# Fitting a minibinder to SDA1

The surface our binder covers on protein SDA1, from Bdelloidea, is mostly helical. A strip of leucines runs through it, with glutamines and a glutamate at one end, arginines and a lysine along one flank, and a loop at the other end. The binder is a three-helix protein of 65 residues. The structures here are all computed, and every statement about binding is a prediction drawn from a modeled interface, with nothing measured.

Target sequence: MLLRMADVQQDETQLNLYRCLGKLMPKPDIKTMETPSKLASIYLKFLTNTIDDPKKMERFYSVLQNFVQHDQVKVELIKQNVFPIFMRCITETKSDLIKVQTIVLEILLALSFNNDALTILRKDTDFMTQIRNLASNTNLDKSNLQRAAEGLL

Starting binder: MTPFQRRVRAGVRRIFREYPSMSGAQQAHVFRHMAILAEMADDIRSGDPEQEREFLRVLDAAFEA

Predicted starting complex, target first:
Amino acid sequence: MLLRMADVQQDETQLNLYRCLGKLMPKPDIKTMETPSKLASIYLKFLTNTIDDPKKMERFYSVLQNFVQHDQVKVELIKQNVFPIFMRCITETKSDLIKVQTIVLEILLALSFNNDALTILRKDTDFMTQIRNLASNTNLDKSNLQRAAEGLL
Amino acid sequence: MTPFQRRVRAGVRRIFREYPSMSGAQQAHVFRHMAILAEMADDIRSGDPEQEREFLRVLDAAFEA
């Protein structure tokens, strides 16, 4: 029990260190952080557990978006299979998640330049139905969300 | 890199390096401060000297446990 509390505290501290680097440094030094594999695993661990706070989700994904420009981070996200979690975020229709969904779609678009990743996304019918809906939604005209959805088509 | 960014990197690198060997009380202290620092980082405006000074004050305080 105490070891599990210490593990959660350590993981959240590491995530918050990545948040500071991602927001304040133009090109984070991977050597001052855990390896890209650890960054991906920390995000998978936190995002697999349901987060009830959309503002916290927005902050976590915003930081990940800054790191996704790094090829080694892309490789690890694909290798550790983030797609079910990220696609579920897009297909959820509850609550006001527009800002979170925009960031997640932009991350998925960046990952989609990998052919295996693109194949996974395009084979998921619920996800692609939602992508088509977002791309054609006149209430979202010219929004970043609509543009990211269009990029996946 | 600005002087602010250099100090942030140095503090963050020190925490990455030292956190595993800290006592439980020290780890809890750093954890609480990092939660605050991450929120401040979300709101900090580039080049605002008061926000940058306050960030560094909280970062330095994380090591005072």

Each mutant carries substitutions in the binder and is compared with the baseline, the best design up to that point.

## 1. F4W+L37G+E39D

Phe4, on the binder's first helix, packs against target Leu24. On the second helix, Leu37 grazes target Cys20, and Glu39 forms salt bridges with target Arg19 and Arg59. Carrying these substitutions, the binder is predicted to bind far worse than the baseline. No reliable pose emerges. Glycine could weaken the helix, but the three effects cannot be separated.

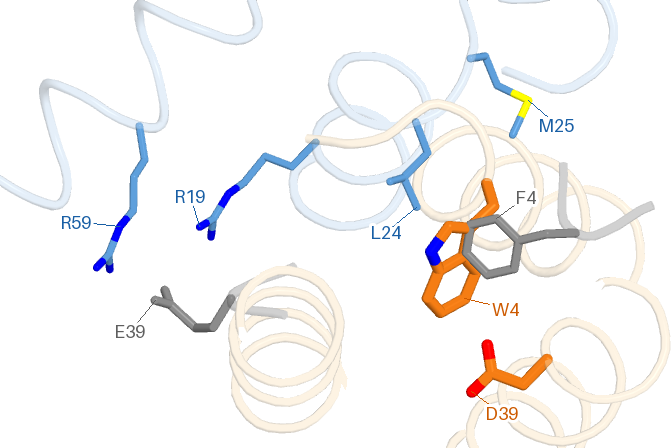
E39D and F4W overlaid on the baseline pose near target Arg19, Leu24, Met25 and Arg59, with old side chains gray, new ones orange and target residues blue. These views use one predicted model apiece and draw its polar contacts as dashes; the text follows the consensus of the predictions, so the two can differ.

## 2. F4M+L37V

Binder Phe4 rests on target Leu24, and Leu37 just reaches target Cys20. According to the prediction, F4M+L37V makes the binder no better or worse at holding the target. Both new side chains touch the same partners lightly, so other nonpolar residues seem acceptable here.

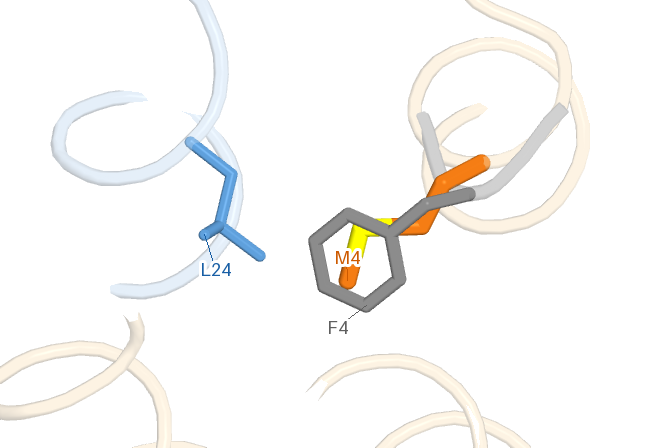
F4M beside target Leu24.

## 3. M34W

Met34, on the binder's second helix, lies against target Thr13, Asn16 and Leu17. Under M34W, predicted affinity holds steady. Tryptophan keeps Leu17 and trades the two polar partners for Cys20, apparently an even exchange.

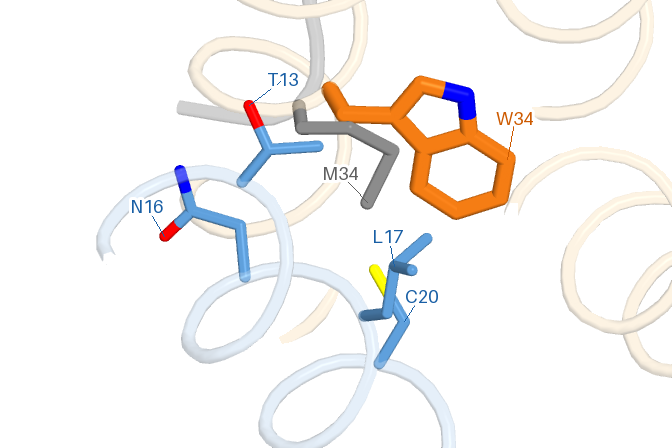
M34W with target Thr13, Asn16, Leu17 and Cys20.

## 4. V12L+L37N

Binder Val12 sits on target Leu17 and Leu21, while Leu37 skims target Cys20. The predicted outcome is a large loss of affinity. The model cannot place this mutant with confidence. Leucine may crowd the leucine strip, or asparagine may be too polar for position 37.

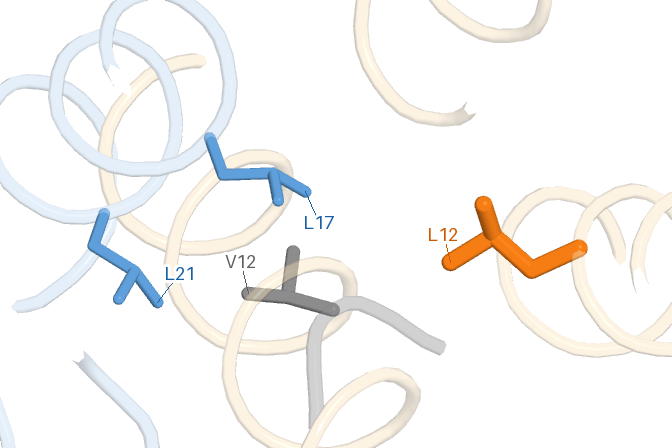
V12L overlaid on the baseline pose, with target Leu17 and Leu21.

## 5. V8W

Val8, on the binder's first helix, contacts target Leu24. V8W destabilizes the modeled complex. Tryptophan spreads across target Cys20, Leu21, Leu24 and Met25, while binder Gln5 loses its packing on Met25. Despite its wider reach, the ring is probably too bulky to let its neighbors settle.

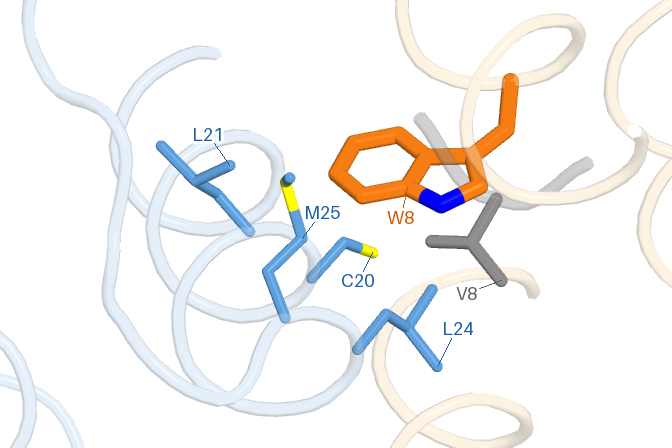
V8W with target Cys20, Leu21, Leu24 and Met25.

## 6. E39A

Binder Glu39 pairs with target Arg19 and Arg59. With E39A, predicted binding stays put. Alanine gives up both salt bridges and only brushes Arg19. They may be dispensable because binder Asp42 engages the same arginines.

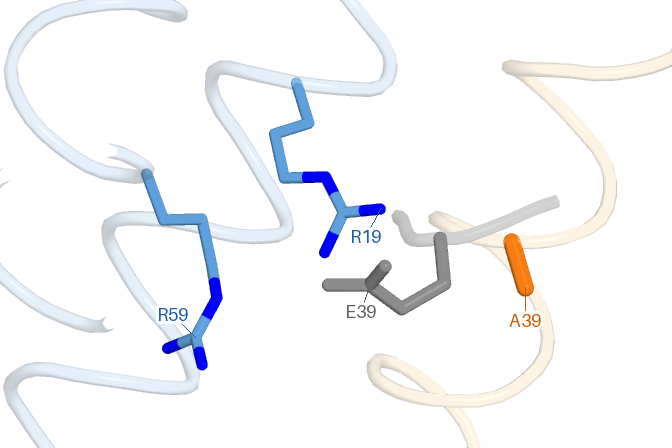
E39A near target Arg19 and Arg59.

## 7. Y19M+A41L

Binder Tyr19 hydrogen-bonds to target Gln9 and packs on Gln10 and Thr13; binder Ala41 faces target Cys20 and Leu24. Carrying Y19M+A41L, the binder is expected to bind like the baseline. Methionine retains only a slight touch on Thr13, whereas leucine adds packing on target Arg19 and a backbone hydrogen bond with Lys23. Nearby contacts shift, and binder Glu39 loses its bridge to Arg19. Gains and losses may cancel.

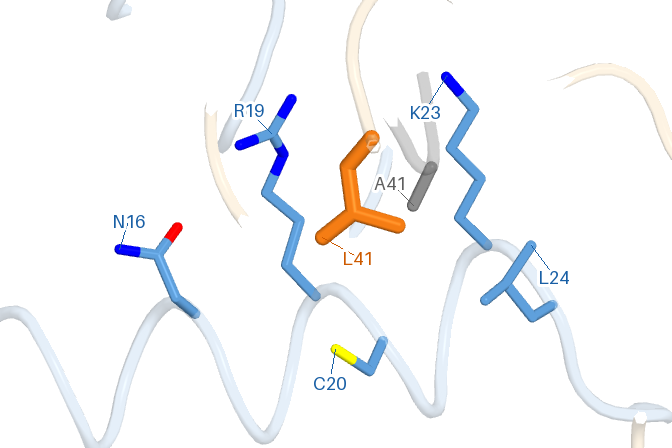
A41L with target Asn16, Arg19, Cys20, Lys23 and Leu24.

## 8. R13M+F16L+A41F

On the binder, Arg13 touches target Thr32, Phe16 covers target Leu17, Tyr18 and Met33, and Ala41 meets target Cys20 and Leu24. According to the prediction, this mutant is worse at holding the target. Met13 turns to Leu21, Leu16 lets go of Met33, and Phe41 swaps Cys20 for Arg19 and Lys23. Binder Phe4, Met34 and Ala38 each lose a contact too. The ring at 41 might be propping the surfaces apart, though it is not tested alone.

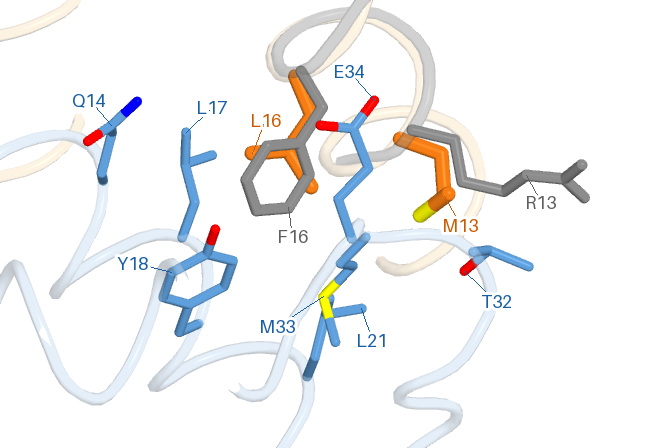
F16L and R13M among target residues including Leu17, Tyr18, Leu21, Thr32 and Met33.

## 9. L37H

Binder Leu37 makes only glancing contact with target Cys20. Under L37H, predicted affinity drops sharply. There is no trustworthy pose, and so slight a contact hardly explains the loss. Valine is tolerated here, while the mutants with glycine, asparagine or histidine all fare badly, suggesting that an aliphatic side chain supports the binder's own fold.

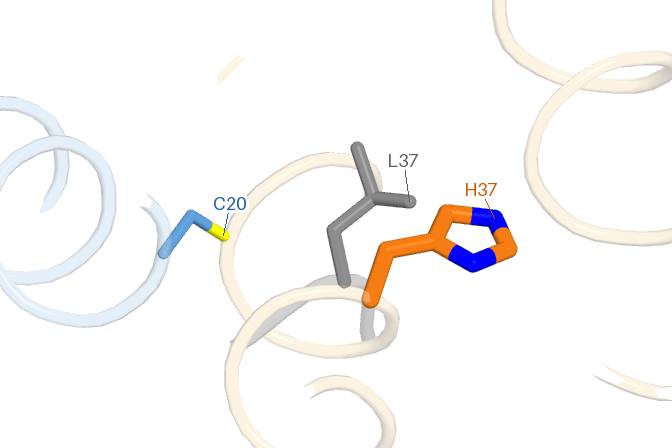
L37H overlaid on the baseline pose beside target Cys20.

## 10. M34R

Binder Met34 packs on target Thr13, Asn16 and Leu17. The predicted outcome of M34R is a large loss of affinity. Again the binder finds no dependable pose. Since tryptophan fits, size is an unlikely cause; burying a charge against Leu17 is more plausible.

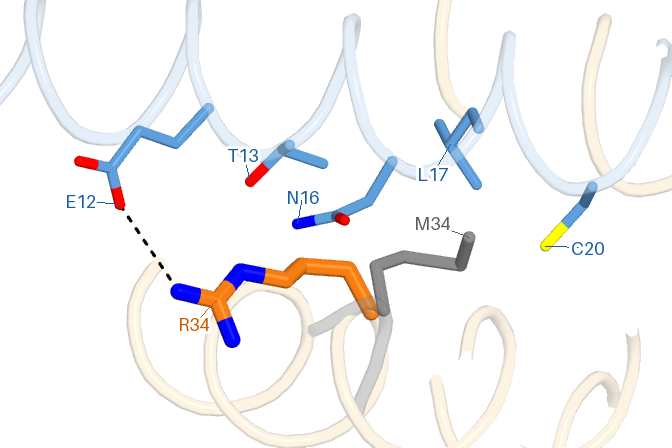
M34R with target Glu12, Thr13, Asn16, Leu17 and Cys20.

## 11. Q5R+A35S+I44V

Binder Gln5 hydrogen-bonds to the backbone of target Leu24 and packs on Met25 and Pro26. Binder Ala35 grazes target Asn16, and Ile44, in a loop, touches target Leu24. These substitutions leave the modeled complex about as stable as before. Each replacement keeps its predecessor's contacts, which probably explains the result, although binder Asp42 gains a salt bridge with target Lys23.

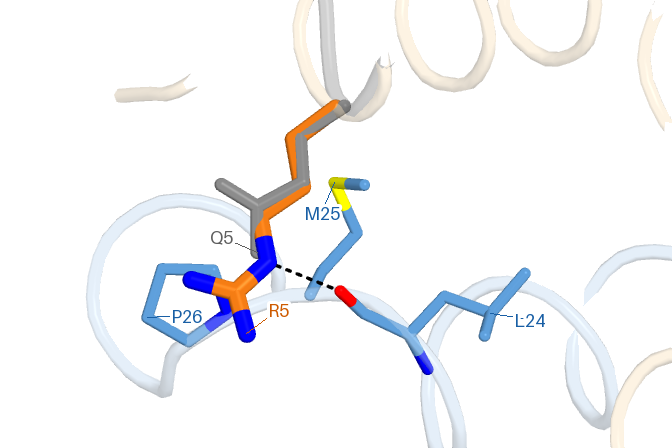
Q5R with target Leu24, Met25 and Pro26.

## 12. F16I+V30I+F55T

Binder Phe16 covers target Leu17, Tyr18 and Met33, Val30 skims target Thr13, and Phe55, on the third helix, contacts target Cys20 and Leu24. Predicted binding stays put. Ile16 shifts to Thr32, Ile30 still skims Thr13, and Thr55 makes no lasting contact. A new salt bridge between binder Arg13 and target Asp29 may offset the lost aromatic packing.

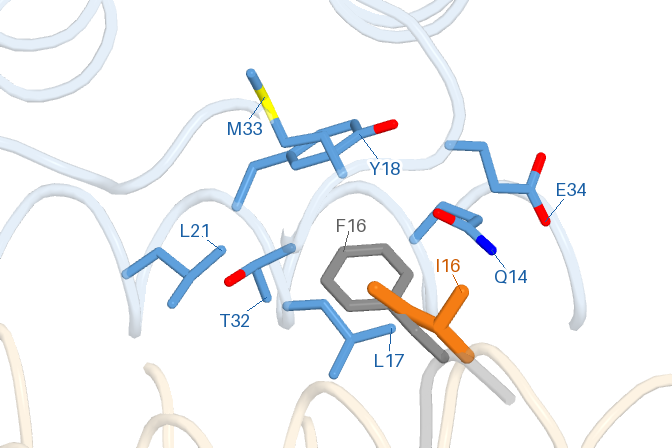
F16I among target residues including Leu17, Tyr18, Thr32 and Met33.

## 13. F31H

Phe31, on the binder's second helix, lies against target Gln9 and Glu12. Carrying F31H, the binder is predicted to bind better, and this mutant becomes the baseline. Histidine keeps the packing on Gln9 and hydrogen-bonds to Glu12. A polar ring likely suits this end of the site because it can satisfy a carboxylate that phenylalanine merely covers.

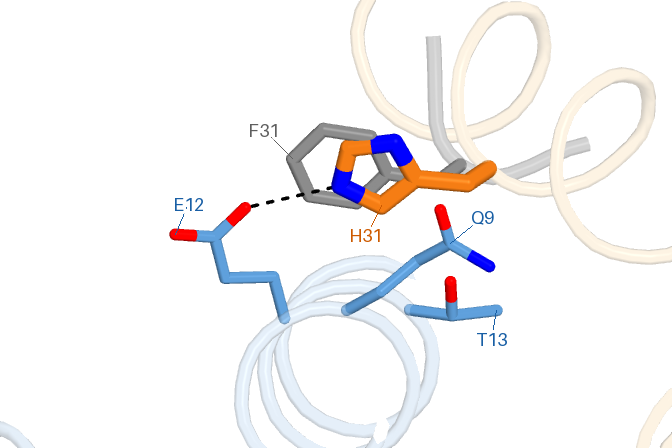
F31H with target Gln9, Glu12 and Thr13.

## 14. R13K+D42E+R45V

Binder Arg13 touches target Thr32, Asp42 bridges to target Arg19 and Arg59, and Arg45, in a loop, has no stable partner on the target. According to the prediction, this mutant is better at holding the target, so all three substitutions carry forward. Lys13 keeps Thr32, and Val45 stays out of contact. Glu42 retains both bridges and also packs and pairs with target Lys23, which binder Ala41 stops touching. Glutamate's longer reach is an appealing explanation, but no mutant isolates it.

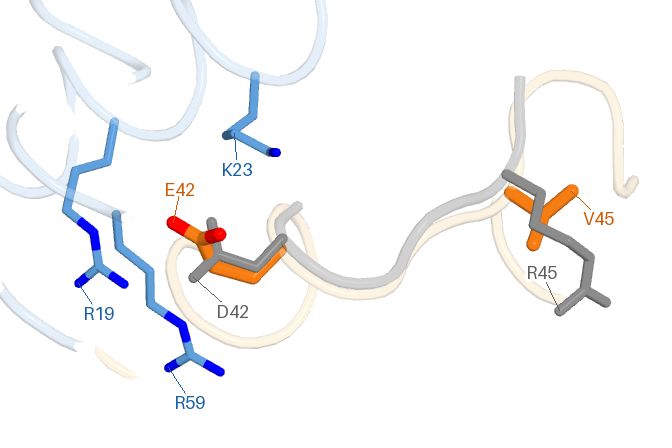
D42E and R45V with target Arg19, Lys23 and Arg59.

## 15. R9K+I15V+M34L

In this baseline, binder Arg9 touches target Thr32, Ile15 rests on target Leu17, and Met34 contacts target Thr13, Asn16 and Leu17. Under R9K+I15V+M34L, predicted affinity holds steady. Lys9 moves to a salt bridge with target Asp29, Val15 keeps Leu17, and Leu34 gives up only Thr13. The hydrophobic cover on Leu17 survives, which may be what counts.

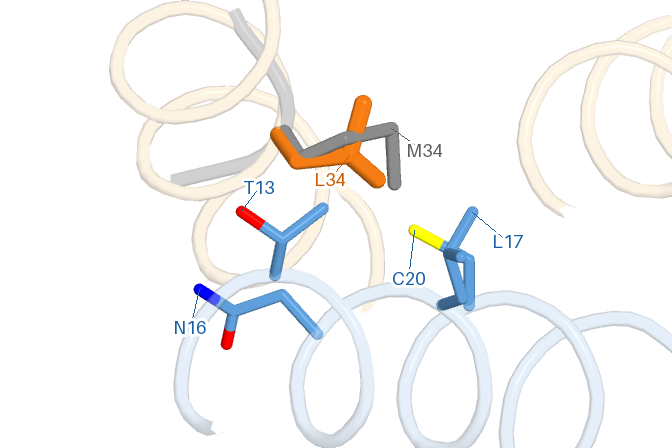
M34L with target Thr13, Asn16, Leu17 and Cys20.

## 16. A38S

Ala38, on the binder's second helix, packs against target Asn16 and Arg19. The predicted outcome of A38S is a loss of affinity, and the baseline stands. Serine keeps both contacts and even hydrogen-bonds to Asn16, so the contacts alone do not explain this. The cost of desolvating a hydroxyl, or serine's weaker helix preference, may outweigh the bond.

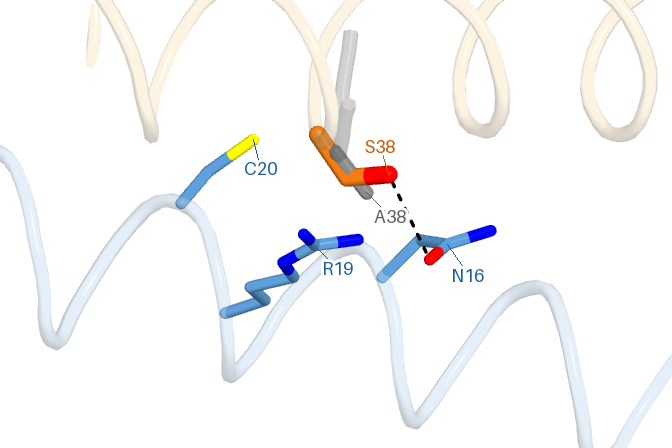
A38S with target Asn16, Arg19 and Cys20.

## 17. R9E+F16M

Binder Arg9 touches target Thr32, and Phe16 now packs on target Leu17 and Tyr18. R9E+F16M stabilizes the modeled complex, and both substitutions are kept. Met16 holds the same partners. Glu9 packs on target Met25 but lies close to the like charge of target Asp29, while binder Lys13 gains a salt bridge to that aspartate. The new bridge or methionine's flexibility may outweigh the repulsion; neither substitution can be credited alone.

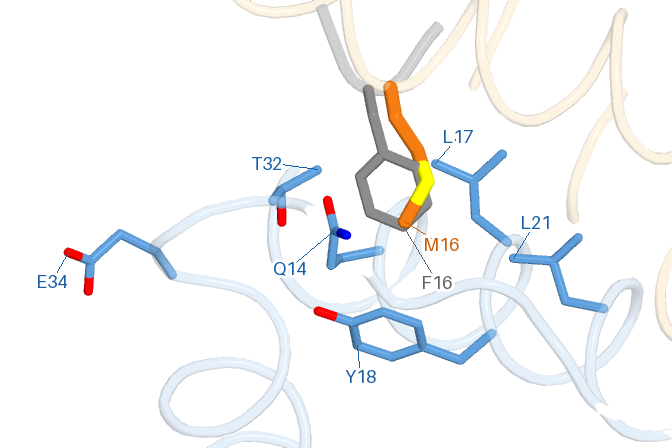
F16M among target residues including Leu17, Tyr18, Leu21 and Thr32.

## The resulting design

The best design overall carries R9E+R13K+F16M+F31H+D42E+R45V. It is predicted to bind far better than the starting binder, with a confidently modeled interface.

Final binder: MTPFQRRVEAGVKRIMREYPSMSGAQQAHVHRHMAILAEMAEDIVSGDPEQEREFLRVLDAAFEA

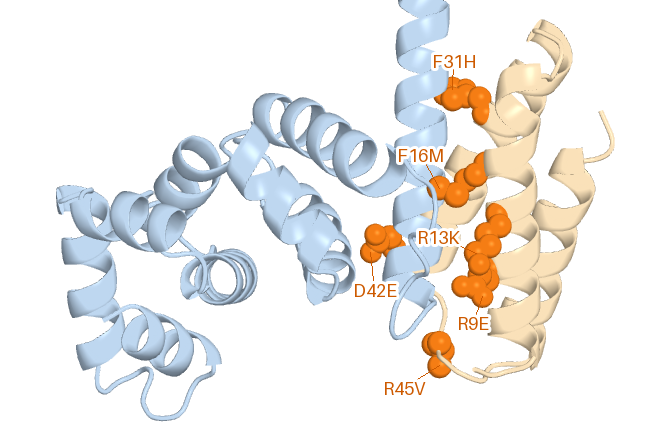
The whole final complex, with the target pale blue, the binder pale orange and side chains that differ from the start shown as orange spheres.

## What this target wants

The predictions favor nonpolar side chains of modest size over target Leu17, Cys20, Leu21 and Leu24. Binder Val8, Val12, Ile15, Met16, Met34 and Ala41 supply that cover, joined by Phe4 and Phe55, whose rings appear replaceable. Position 34 accepts methionine, leucine or tryptophan, position 37 appears to need an aliphatic residue, and position 38 prefers alanine to serine.

Around this center, the models favor matched polar partners. The clearest is binder His31 against target Glu12. The best design also sets Glu42 among target Arg19, Lys23 and Arg59, and Lys13 against target Asp29, though both arrive alongside other substitutions. The salt bridges of binder Glu39 appear optional.

The predictions argue against tryptophan at binder position 8, arginine at 34, histidine at 37 and serine at 38. More tentatively, they discourage glycine or asparagine at 37, leucine at 12 and phenylalanine at 41, each seen only in combination.